The target was a DUF402 domain-containing protein from Chloroflexota.

Target sequence: MLLEVTIRKLLVNGDQWASWRGYHIPVSDQYFVIWTPMGTAMHWKPGTWTSVKHTLVYFWSDAWHTLHAHYNDQGTCIGVYCDVVLPQAYDKQTANVAPELVYIDLYVDVVVEEDFNVYTKDQEVFERAARKFPLVKQSRQQSYAALDLLEQQAKSWTGPFAVIPRQLPRTDFALLDPLTAAEILRSASPA

Starting nanobody (VHH) sequence: EVQLLESGGGEVQPGGSLRLSCAASGFTVRLAVMSWYRQAPGKQREWVSVIMGGSITFYAESVKGRFTISRDNAKNTLYLQMSSLRAEDTAVYYCTSISPIVGGRVEPGMYWGQGTLVTVKP

In silico complex, binder last:
């Protein structure tokens, strides 16, 4: 059975915006991938809802981004939601115990739609936060640099997008043992 | 249990230096977003500096070039090296952590030490 983990989306003041559970697929030593199946309860500050998509959530140590790749019931990628985040270290030294993964949102996002149109959003929200939080203000140059790079990488499907499968051969990863799940996902990944 | 214990405050002449320490327990400093804040008498608490993943640091404009944030992961301790101190640096300095991981679980919120007083005398 895959290790079940909790993902938490936080704001810069430490307040939790969202949490949900997923399954760690040990596909790489270079990043964490969490499978959040359709039907997962999503606990967001505005309210709880049930996910209508399968999602692969990607975490890289020291990166200014996280990526959420969405899939339909047929395993076809139907979009990617890309958060700009504060860089963090993610400890892989915890053997078979990674109970929680946290990212601190910096408001600006890149969206890849189902037709693979790419746009950025929430720069106004970022600027409002920057007036309130000096940390956000001081991160402006790096945050917008990350946003611009992600937009270009999304359009060319390069960089962090290179590992995201366009098509999954199956969507029952939560039922698989870790090595089987990892091999299937690795084989489906372009890079 | 998250604990943050600041030390190293005291009185210093203008242009002098101090190093503040923050001993952390209950979580690993390397994995956390760690900050210094300060509060001068009669003023609102203000952010001073942060250290985060990849040892990336940011500073408030008022301290940039004079203060250096660092950490010693082996001692689980955060530092603030302050130099070229000015009267306006007089404040209680607080160590903070955003949502540290305790026993494998996230503790949401900002966590604060009790502070250490820095006084820059005329």
């Amino acid at each position: 059975m895959l290790l079940e983990v909790t993902i938490r989306k936080l704001l810069v003041n430490g307040d939790q915006w969202a949490s949900w559970r997923g399954y760690h697929i040990p596909v790489s030593d270079q990043y964490f991938v969490i499978w959040t199946p359709m039907g997962t309860a999503m606990h967001w500050k505005p309210g709880t809802w049930t996910s209508v998509k399968h999602t692969l959530v990607y975490f890289w140590s020291d990166a200014w981004h996280t990526l959420h790749a969405h899939y339909n019931d047929q395993g076809t990628c139907i979009g990617v939601y890309c958060d700009v985040v504060l860089p963090q270290a993610y400890d892989k030294q915890t053997a078979n115990v990674a109970p929680e993964l946290v990212y601190i949102d910096l408001y600006v996002d890149v969206v890849v739609e189902e037709d693979f149109n790419v746009y950025t959003k929430d720069q106004e929200v970022f600027e409002r936060a920057a007036r309130k939080f000096p940390l956000v203000k001081q991160s402006r140059q790096q945050s917008y640099a990350a946003l611009d790079l992600l937009e270009q990488q999304a359009k060319s499907w390069t960089g962090p997008f290179a590992v995201i499968p366009r098509q999954l051969p199956r969507t029952d990863f939560a039922l698989l043992d870790p090595l089987t799940a990892a091999e299937i996902l690795r084989s489906a990944s372009p890079a | 249990e998250v604990q943050l214990l600041e030390s190293g405050g005291g009185e210093v002449q203008p242009g002098g230096s101090l190093r503040l320490s923050c001993a952390a327990s209950g979580f690993t400093v390397r994995l956390a977003v760690m900050s210094w804040y300060r509060q001068a008498p009669g003023k609102q608490r203000e952010w001073v500096s942060v250290i985060m993943g990849g040892s990336i640091t940011f500073y408030a404009e008022s301290v940039k070039g004079r203060f250096t944030i660092s950490r010693d992961n082996a001692k689980n301790t955060l530092y603030l090296q302050m130099s070229s101190l000015r009267a306006e640096d007089t404040a209680v300095y607080y160590c903070t952590s955003i949502s540290p991981i305790v026993g494998g679980r996230v503790e949401p919120g900002m966590y604060w030490g009790q502070g250490t007083l820095v006084t820059v005398k005329p």

All structures and binding effects described here were computed, not measured.

The first variant paired Gly53Asn in CDR2 with Met110Thr in CDR3 (numbering is sequential along each chain). Gly53 had formed a backbone-to-backbone hydrogen bond with target Pro87, while Met110 had grazed target Asn13 and Gly14. The predicted effect on affinity was strongly detrimental. No reliable pose emerged to explain the loss, and the starting design remained the template, the best design so far.

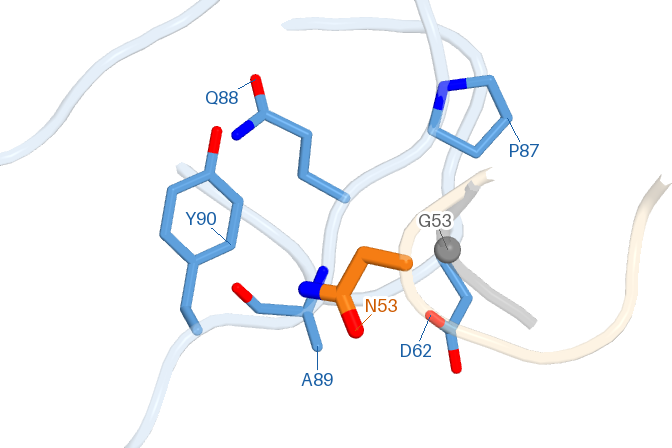
Gly53Asn overlaid on the template's pose near target Asp62 and Pro87, with the old residue gray, the new one orange and target residues blue. Each close-up shows one of several predicted models, with close polar atoms joined by dashes; a bond that most other predictions lack is treated as absent in the text.

Arg30Tyr, in CDR1, replaced an arginine that had formed a salt bridge with target Asp91. The mutation boosted predicted affinity, and this variant became the template. Tyr30 packed against target Ala89, while binder Leu31 shifted from that alanine to target Thr94. The new packing may have outweighed the loss of the salt bridge and of contacts made by binder Gly53 and Ile98.

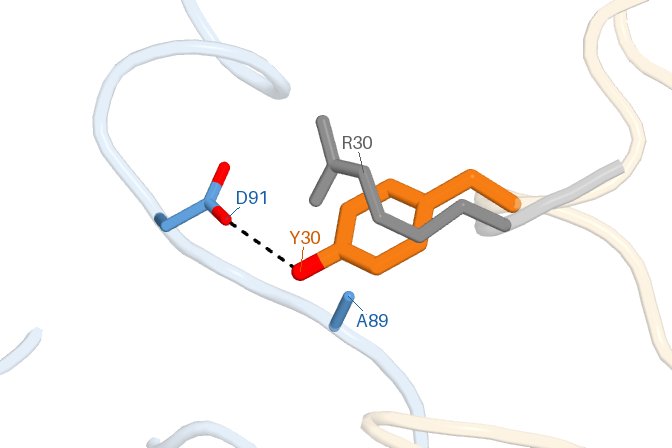
Arg30Tyr with target Ala89 and Asp91.

Next came Tyr30Ile with Gly53Gln. Tyr30 had rested on target Ala89, and Gly53 had lightly touched target Asp62 and Pro87 through Ala89. Relative to the template, modelled affinity was sharply lowered. The binder could not be placed with confidence, and the two mutations' effects could not be separated.

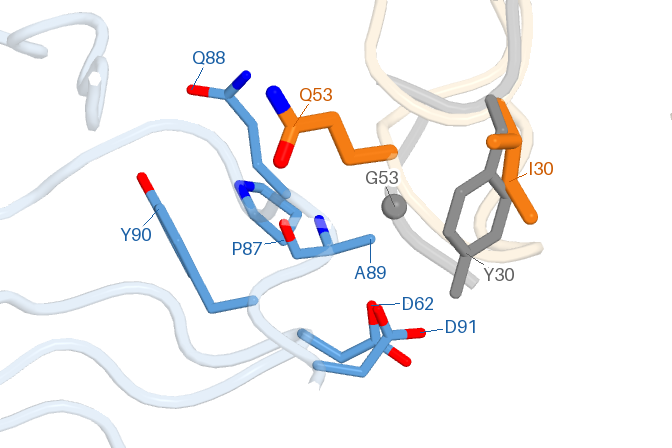
Gly53Gln and Tyr30Ile overlaid on the template's pose near target Asp62, Pro87 and Ala89.

Gly53Tyr alone altered the same glycine beside target Asp62 and Pro87. Compared with the template, this binder showed a large loss of predicted affinity. Its pose was also uncertain, although one possibility is that the site had no room for an aromatic ring.

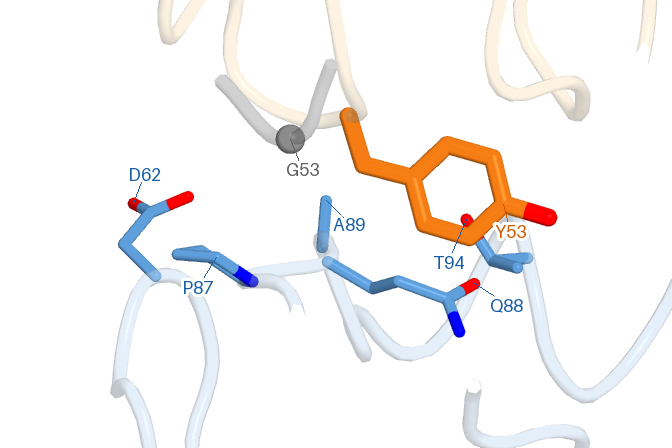
Gly53Tyr with target Asp62, Pro87, Ala89 and Thr94.

Ser99Gly removed a CDR3 hydroxyl that had hydrogen-bonded to the backbone of target Gly14. The computed effect on affinity was beneficial, and the mutation was carried forward. Gly99 only brushed target Leu10, but binder Ile98 regained its packing on target Ile104, and binder Pro108 settled against target Leu10. Glycine's flexibility may have let the loop seat these nonpolar neighbours better.

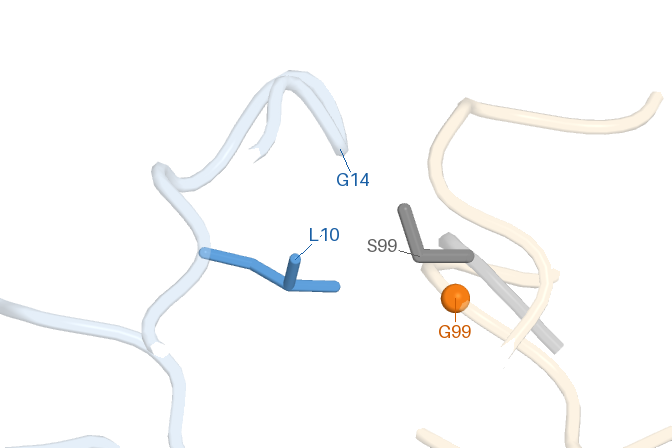
Ser99Gly with target Leu10 and Gly14.

Arg105Lys changed a CDR3 residue that had lain against target Glu100, close to the like charge of target Arg8. The mutation left predicted affinity about the same and was not kept. Lys105 still packed on Glu100, and the backbone of binder Leu31 gained a hydrogen bond to target Gln88. Either long, positive side chain seemed to serve.

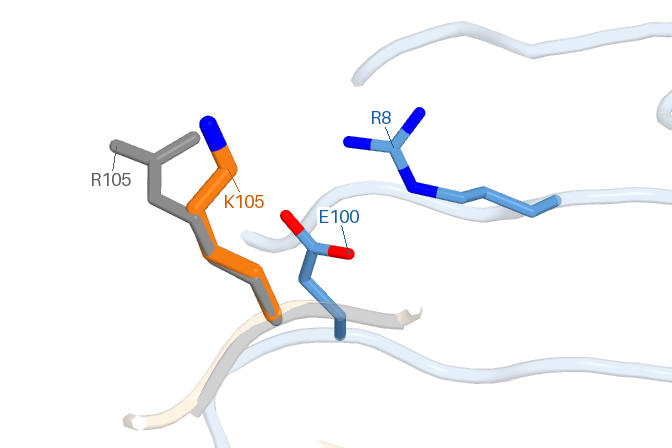
Arg105Lys with target Arg8 and Glu100.

Arg105Trp put an aromatic ring in place of that same arginine near target Glu100 and Arg8. Expected affinity was lowered relative to the template. Trp105 packed against target Pro99 and Glu100. Since lysine had been tolerated, a positive charge near the glutamate probably mattered more than added surface.

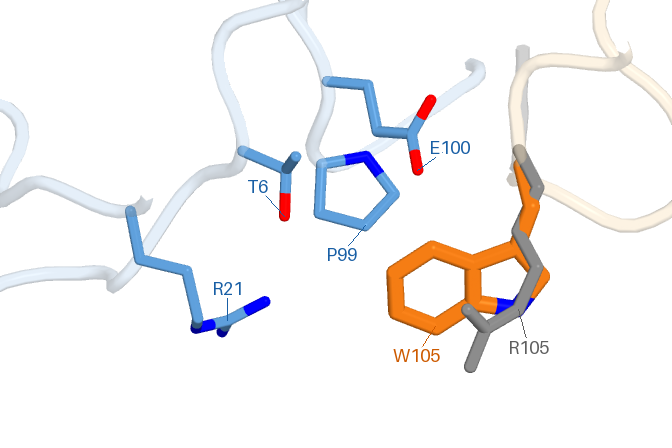
Arg105Trp with target Thr6, Arg21, Pro99 and Glu100.

Ile56Val and Ile98Thr shortened two isoleucines that had packed on target Pro87 and Ile104, respectively. The binder carrying both showed a large loss of computed affinity. Val56 scarcely reached target Trp64 and Pro87, Thr98 stayed on Ile104, and binder Pro108 lost its packing on target Leu10. Thinner hydrophobic packing may have outweighed several contacts gained elsewhere, but neither mutation was tested alone.

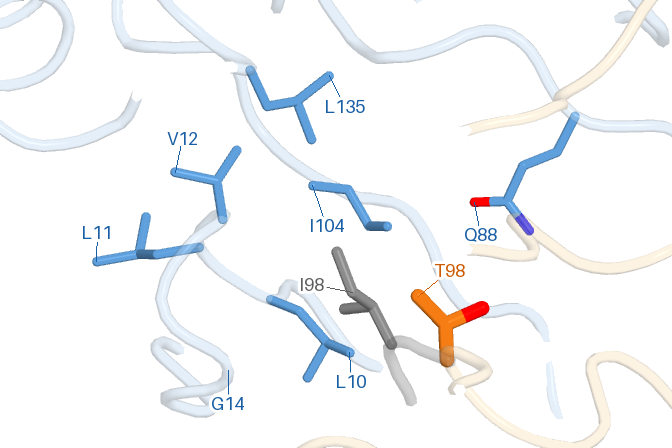
Ile98Thr with target Leu10, Gly14, Ile104 and Leu135.

Pro108Ala replaced a CDR3 proline that had sat against target Leu10 and Gln16. The predicted effect on affinity was detrimental. Ala108 made only glancing contact with target Gly14 and Gln16. The proline ring likely supplied useful packing and may also have stiffened the loop.

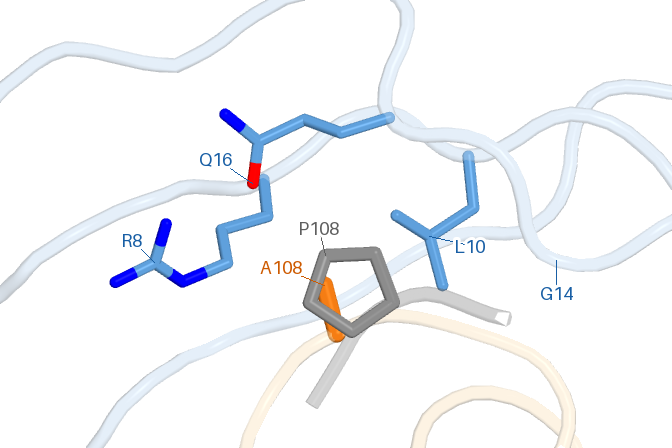
Pro108Ala with target Leu10, Gly14 and Gln16.

Phe58Tyr was combined with Gly109Ser. Phe58, in CDR2, had contacted target Trp64 and Gln142, and Gly109 had shared a backbone hydrogen bond with target Gly14. Together the mutations severely compromised modelled affinity. Tyr58 packed on target Trp64, Gln138 and Ser139, and Ser109 kept the backbone bond. However, binder Arg105 and Val106 lost contacts with target Glu100, and Val106 with target Val102, suggesting that the pair had unsettled CDR3.

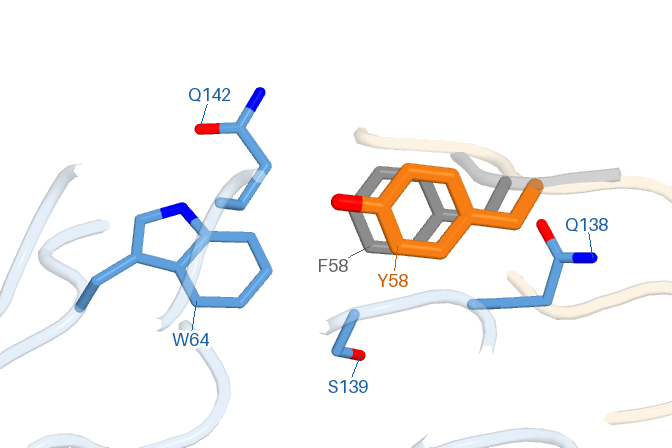
Phe58Tyr with target Trp64, Gln138, Ser139 and Gln142.

Another variant joined Tyr30Arg with Phe58Leu. Tyr30 had packed on target Ala89, and Phe58 on target Trp64 and Gln142. Predicted affinity was raised, and both mutations entered the template. Arg30 restored the salt bridge with target Asp91, while Leu58 lay against target Gln138 and Ser139 in a helix. Binder Trp47 and Val106 gained packing on target Leu135 and Glu100, respectively, and binder Lys64 hydrogen-bonded to target Gln138. A closer fit of the framework to the helix may have helped, though neither mutation could be credited alone.

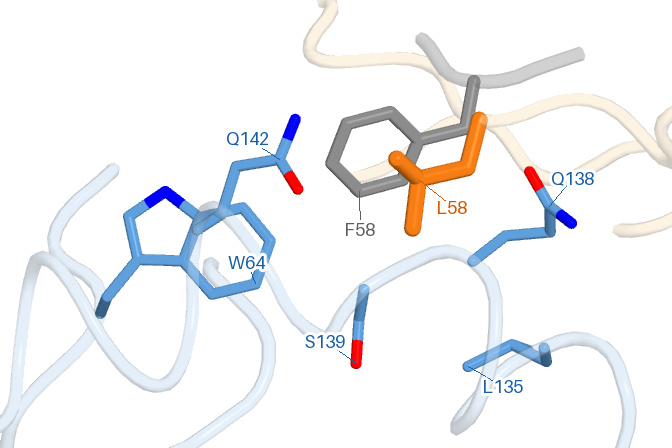
Phe58Leu with target Trp64, Leu135, Gln138 and Ser139.

Ser35Trp enlarged a CDR1 residue that had made no consistent contact with the target. Compared with the new template, this binder showed a loss of expected affinity. Trp35 reached target Ile104 and Leu135, and binder Ile98 added contacts, but binder Val106 stopped packing on target Arg8 and Glu100. Accommodating the bulky ring may have displaced CDR3.

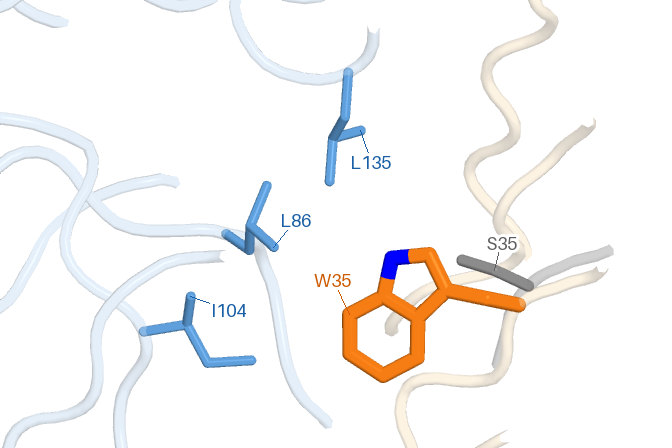
Ser35Trp with target Leu86, Ile104 and Leu135.

Gly99Ser returned serine to a position where glycine had skimmed target Leu10 and Val102. The computed effect on affinity was detrimental. The hydrogen bond to target Gly14 reappeared, but binder Arg105 and Val106 lost their packing and hydrogen bond, respectively, with target Glu100. In both directions, then, the exchange favored glycine, probably because the rest of the loop fitted better.

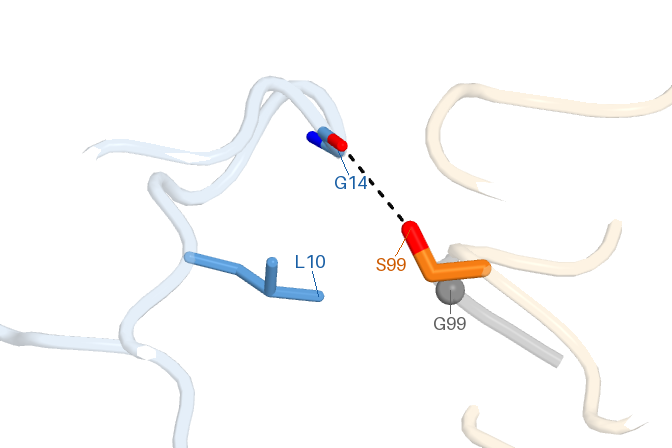
Gly99Ser with target Leu10 and Gly14.

Gly53Asn was then tried alone, on a template whose Gly53 again shared a backbone hydrogen bond with target Pro87. The mutation compromised predicted affinity. Asn53 hydrogen-bonded to target Asp62 instead, apparently a poor trade for the close backbone approach that glycine allowed.

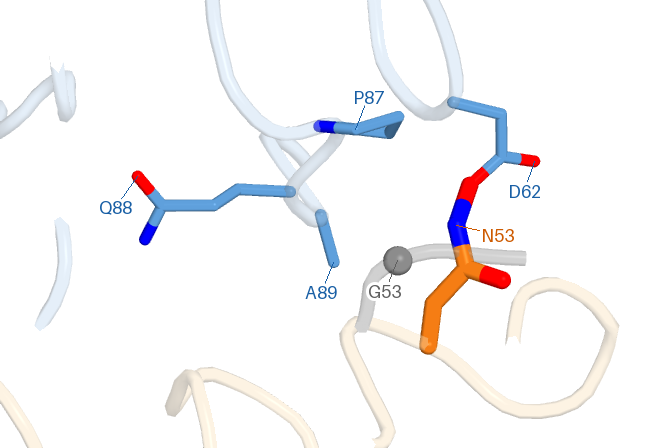
Gly53Asn with target Asp62, Pro87, Gln88 and Ala89.

Gly54Ser changed the adjacent glycine, whose backbone had hydrogen-bonded to target Asp62. Modelled affinity was neither clearly raised nor lowered, so the template stood. Ser54 kept that bond and added another through its side chain. Such a bond may bring little net gain when both partners must give up water to form it.

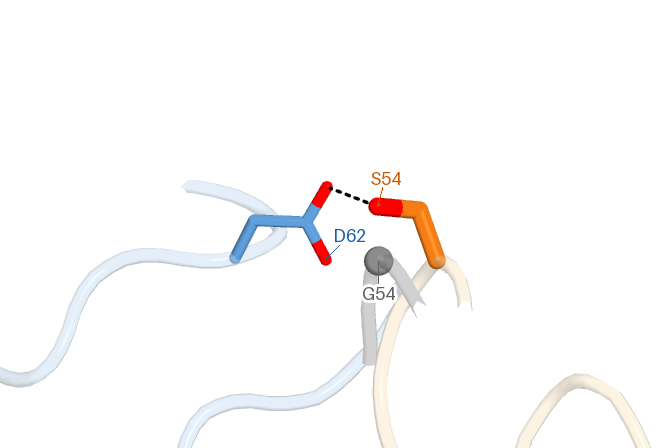
Gly54Ser with target Asp62.

Met52Gln altered a CDR2 side chain that had nestled among target Trp64, Leu86 and Pro87. This binder showed a large loss of predicted affinity against the template. Gln52 kept the Leu86 and Pro87 contacts but not the one with Trp64, and binder Leu58 and Lys64 lost their hold on target Gln138. A polar amide was probably ill suited to this hydrophobic patch.

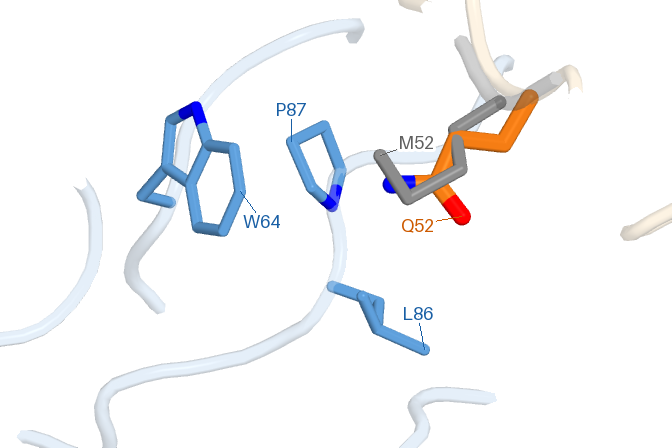
Met52Gln with target Trp64, Leu86 and Pro87.

Met110His replaced a methionine that had only grazed target Asn13 and Gly14. Essentially no effect on affinity was expected, and the mutation was not retained. His110 touched the same residues just as lightly, consistent with a position at the edge of the interface.

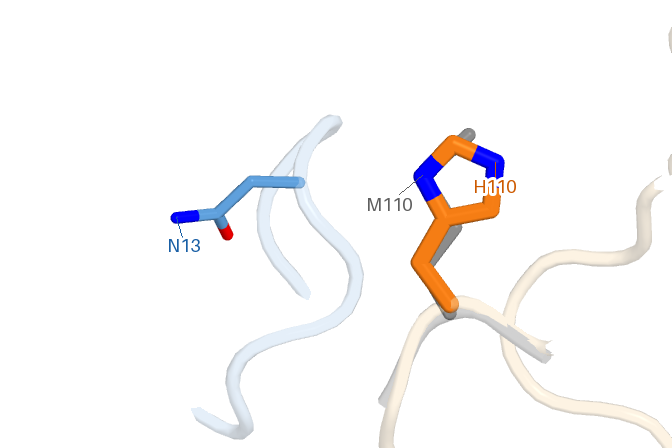
Met110His with target Asn13.

Gly53Arg put a long, charged side chain on the glycine that had hydrogen-bonded to target Pro87. The mutation greatly compromised computed affinity. The backbone of Arg53 bonded to target Ala89 instead, while binder Leu31, Val33 and Val50 lost packing on target Ala89, Gln88 and Leu135, respectively. Making room for arginine seemed to shift the binder.

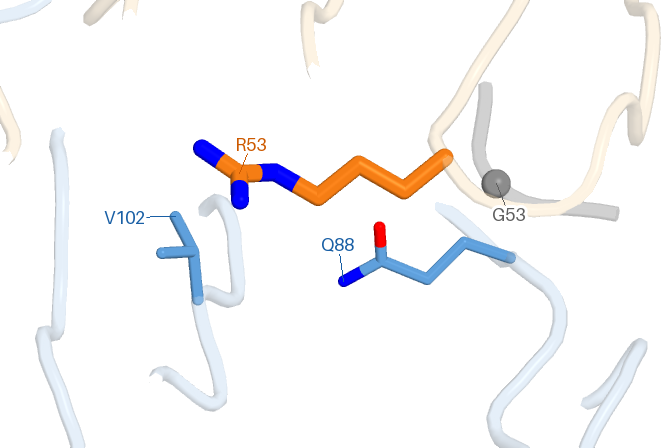
Gly53Arg near target Gln88 and Val102, with the template overlaid on the variant's pose.

The best design overall was the template produced by Tyr30Arg and Phe58Leu. Because position 30 had reverted, it differed from the start only by Phe58Leu and Ser99Gly. Its predicted binding was far better than the starting design's, and its interface was modelled with confidence.

Final sequence: EVQLLESGGGEVQPGGSLRLSCAASGFTVRLAVMSWYRQAPGKQREWVSVIMGGSITLYAESVKGRFTISRDNAKNTLYLQMSSLRAEDTAVYYCTSIGPIVGGRVEPGMYWGQGTLVTVKP

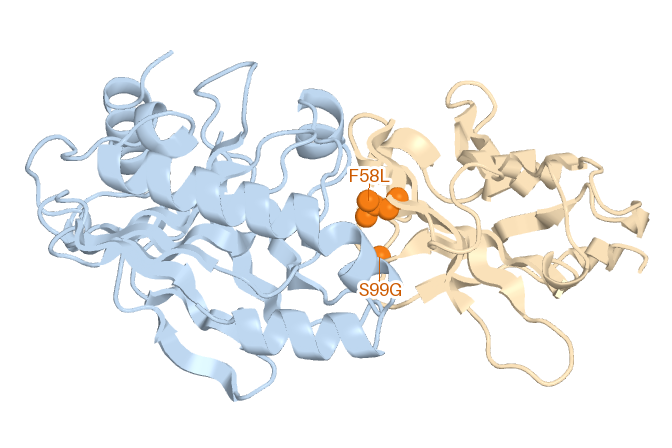
The final complex, with the target pale blue, the binder pale orange and the Phe58Leu and Ser99Gly changes as orange spheres.

For this target, the predictions favored nonpolar packing flanked by polar contacts. In CDR2, they favored hydrophobic Met52 against target Trp64, Leu86 and Pro87, with Ile56 alongside and glycine at 53, where every replacement tried fared worse. Binder Trp47, Val50 and Leu58 covered the helical surface around target Leu135 and Gln138. In CDR1, Arg30 paired with target Asp91, although tyrosine had done better in the starting background.

In CDR3, the predictions favored Ile98 on target Ile104, a flexible Gly99, a positive residue at 105 and Val106 beside target Glu100, and Pro108 on target Leu10 and Gln16. Binder positions 54 and 110 accepted serine and histidine, respectively, without benefit. The predictions disfavored a polar residue at 52 and tryptophan at 35 or 105, and an added contact was no assurance of a gain when existing ones were disturbed.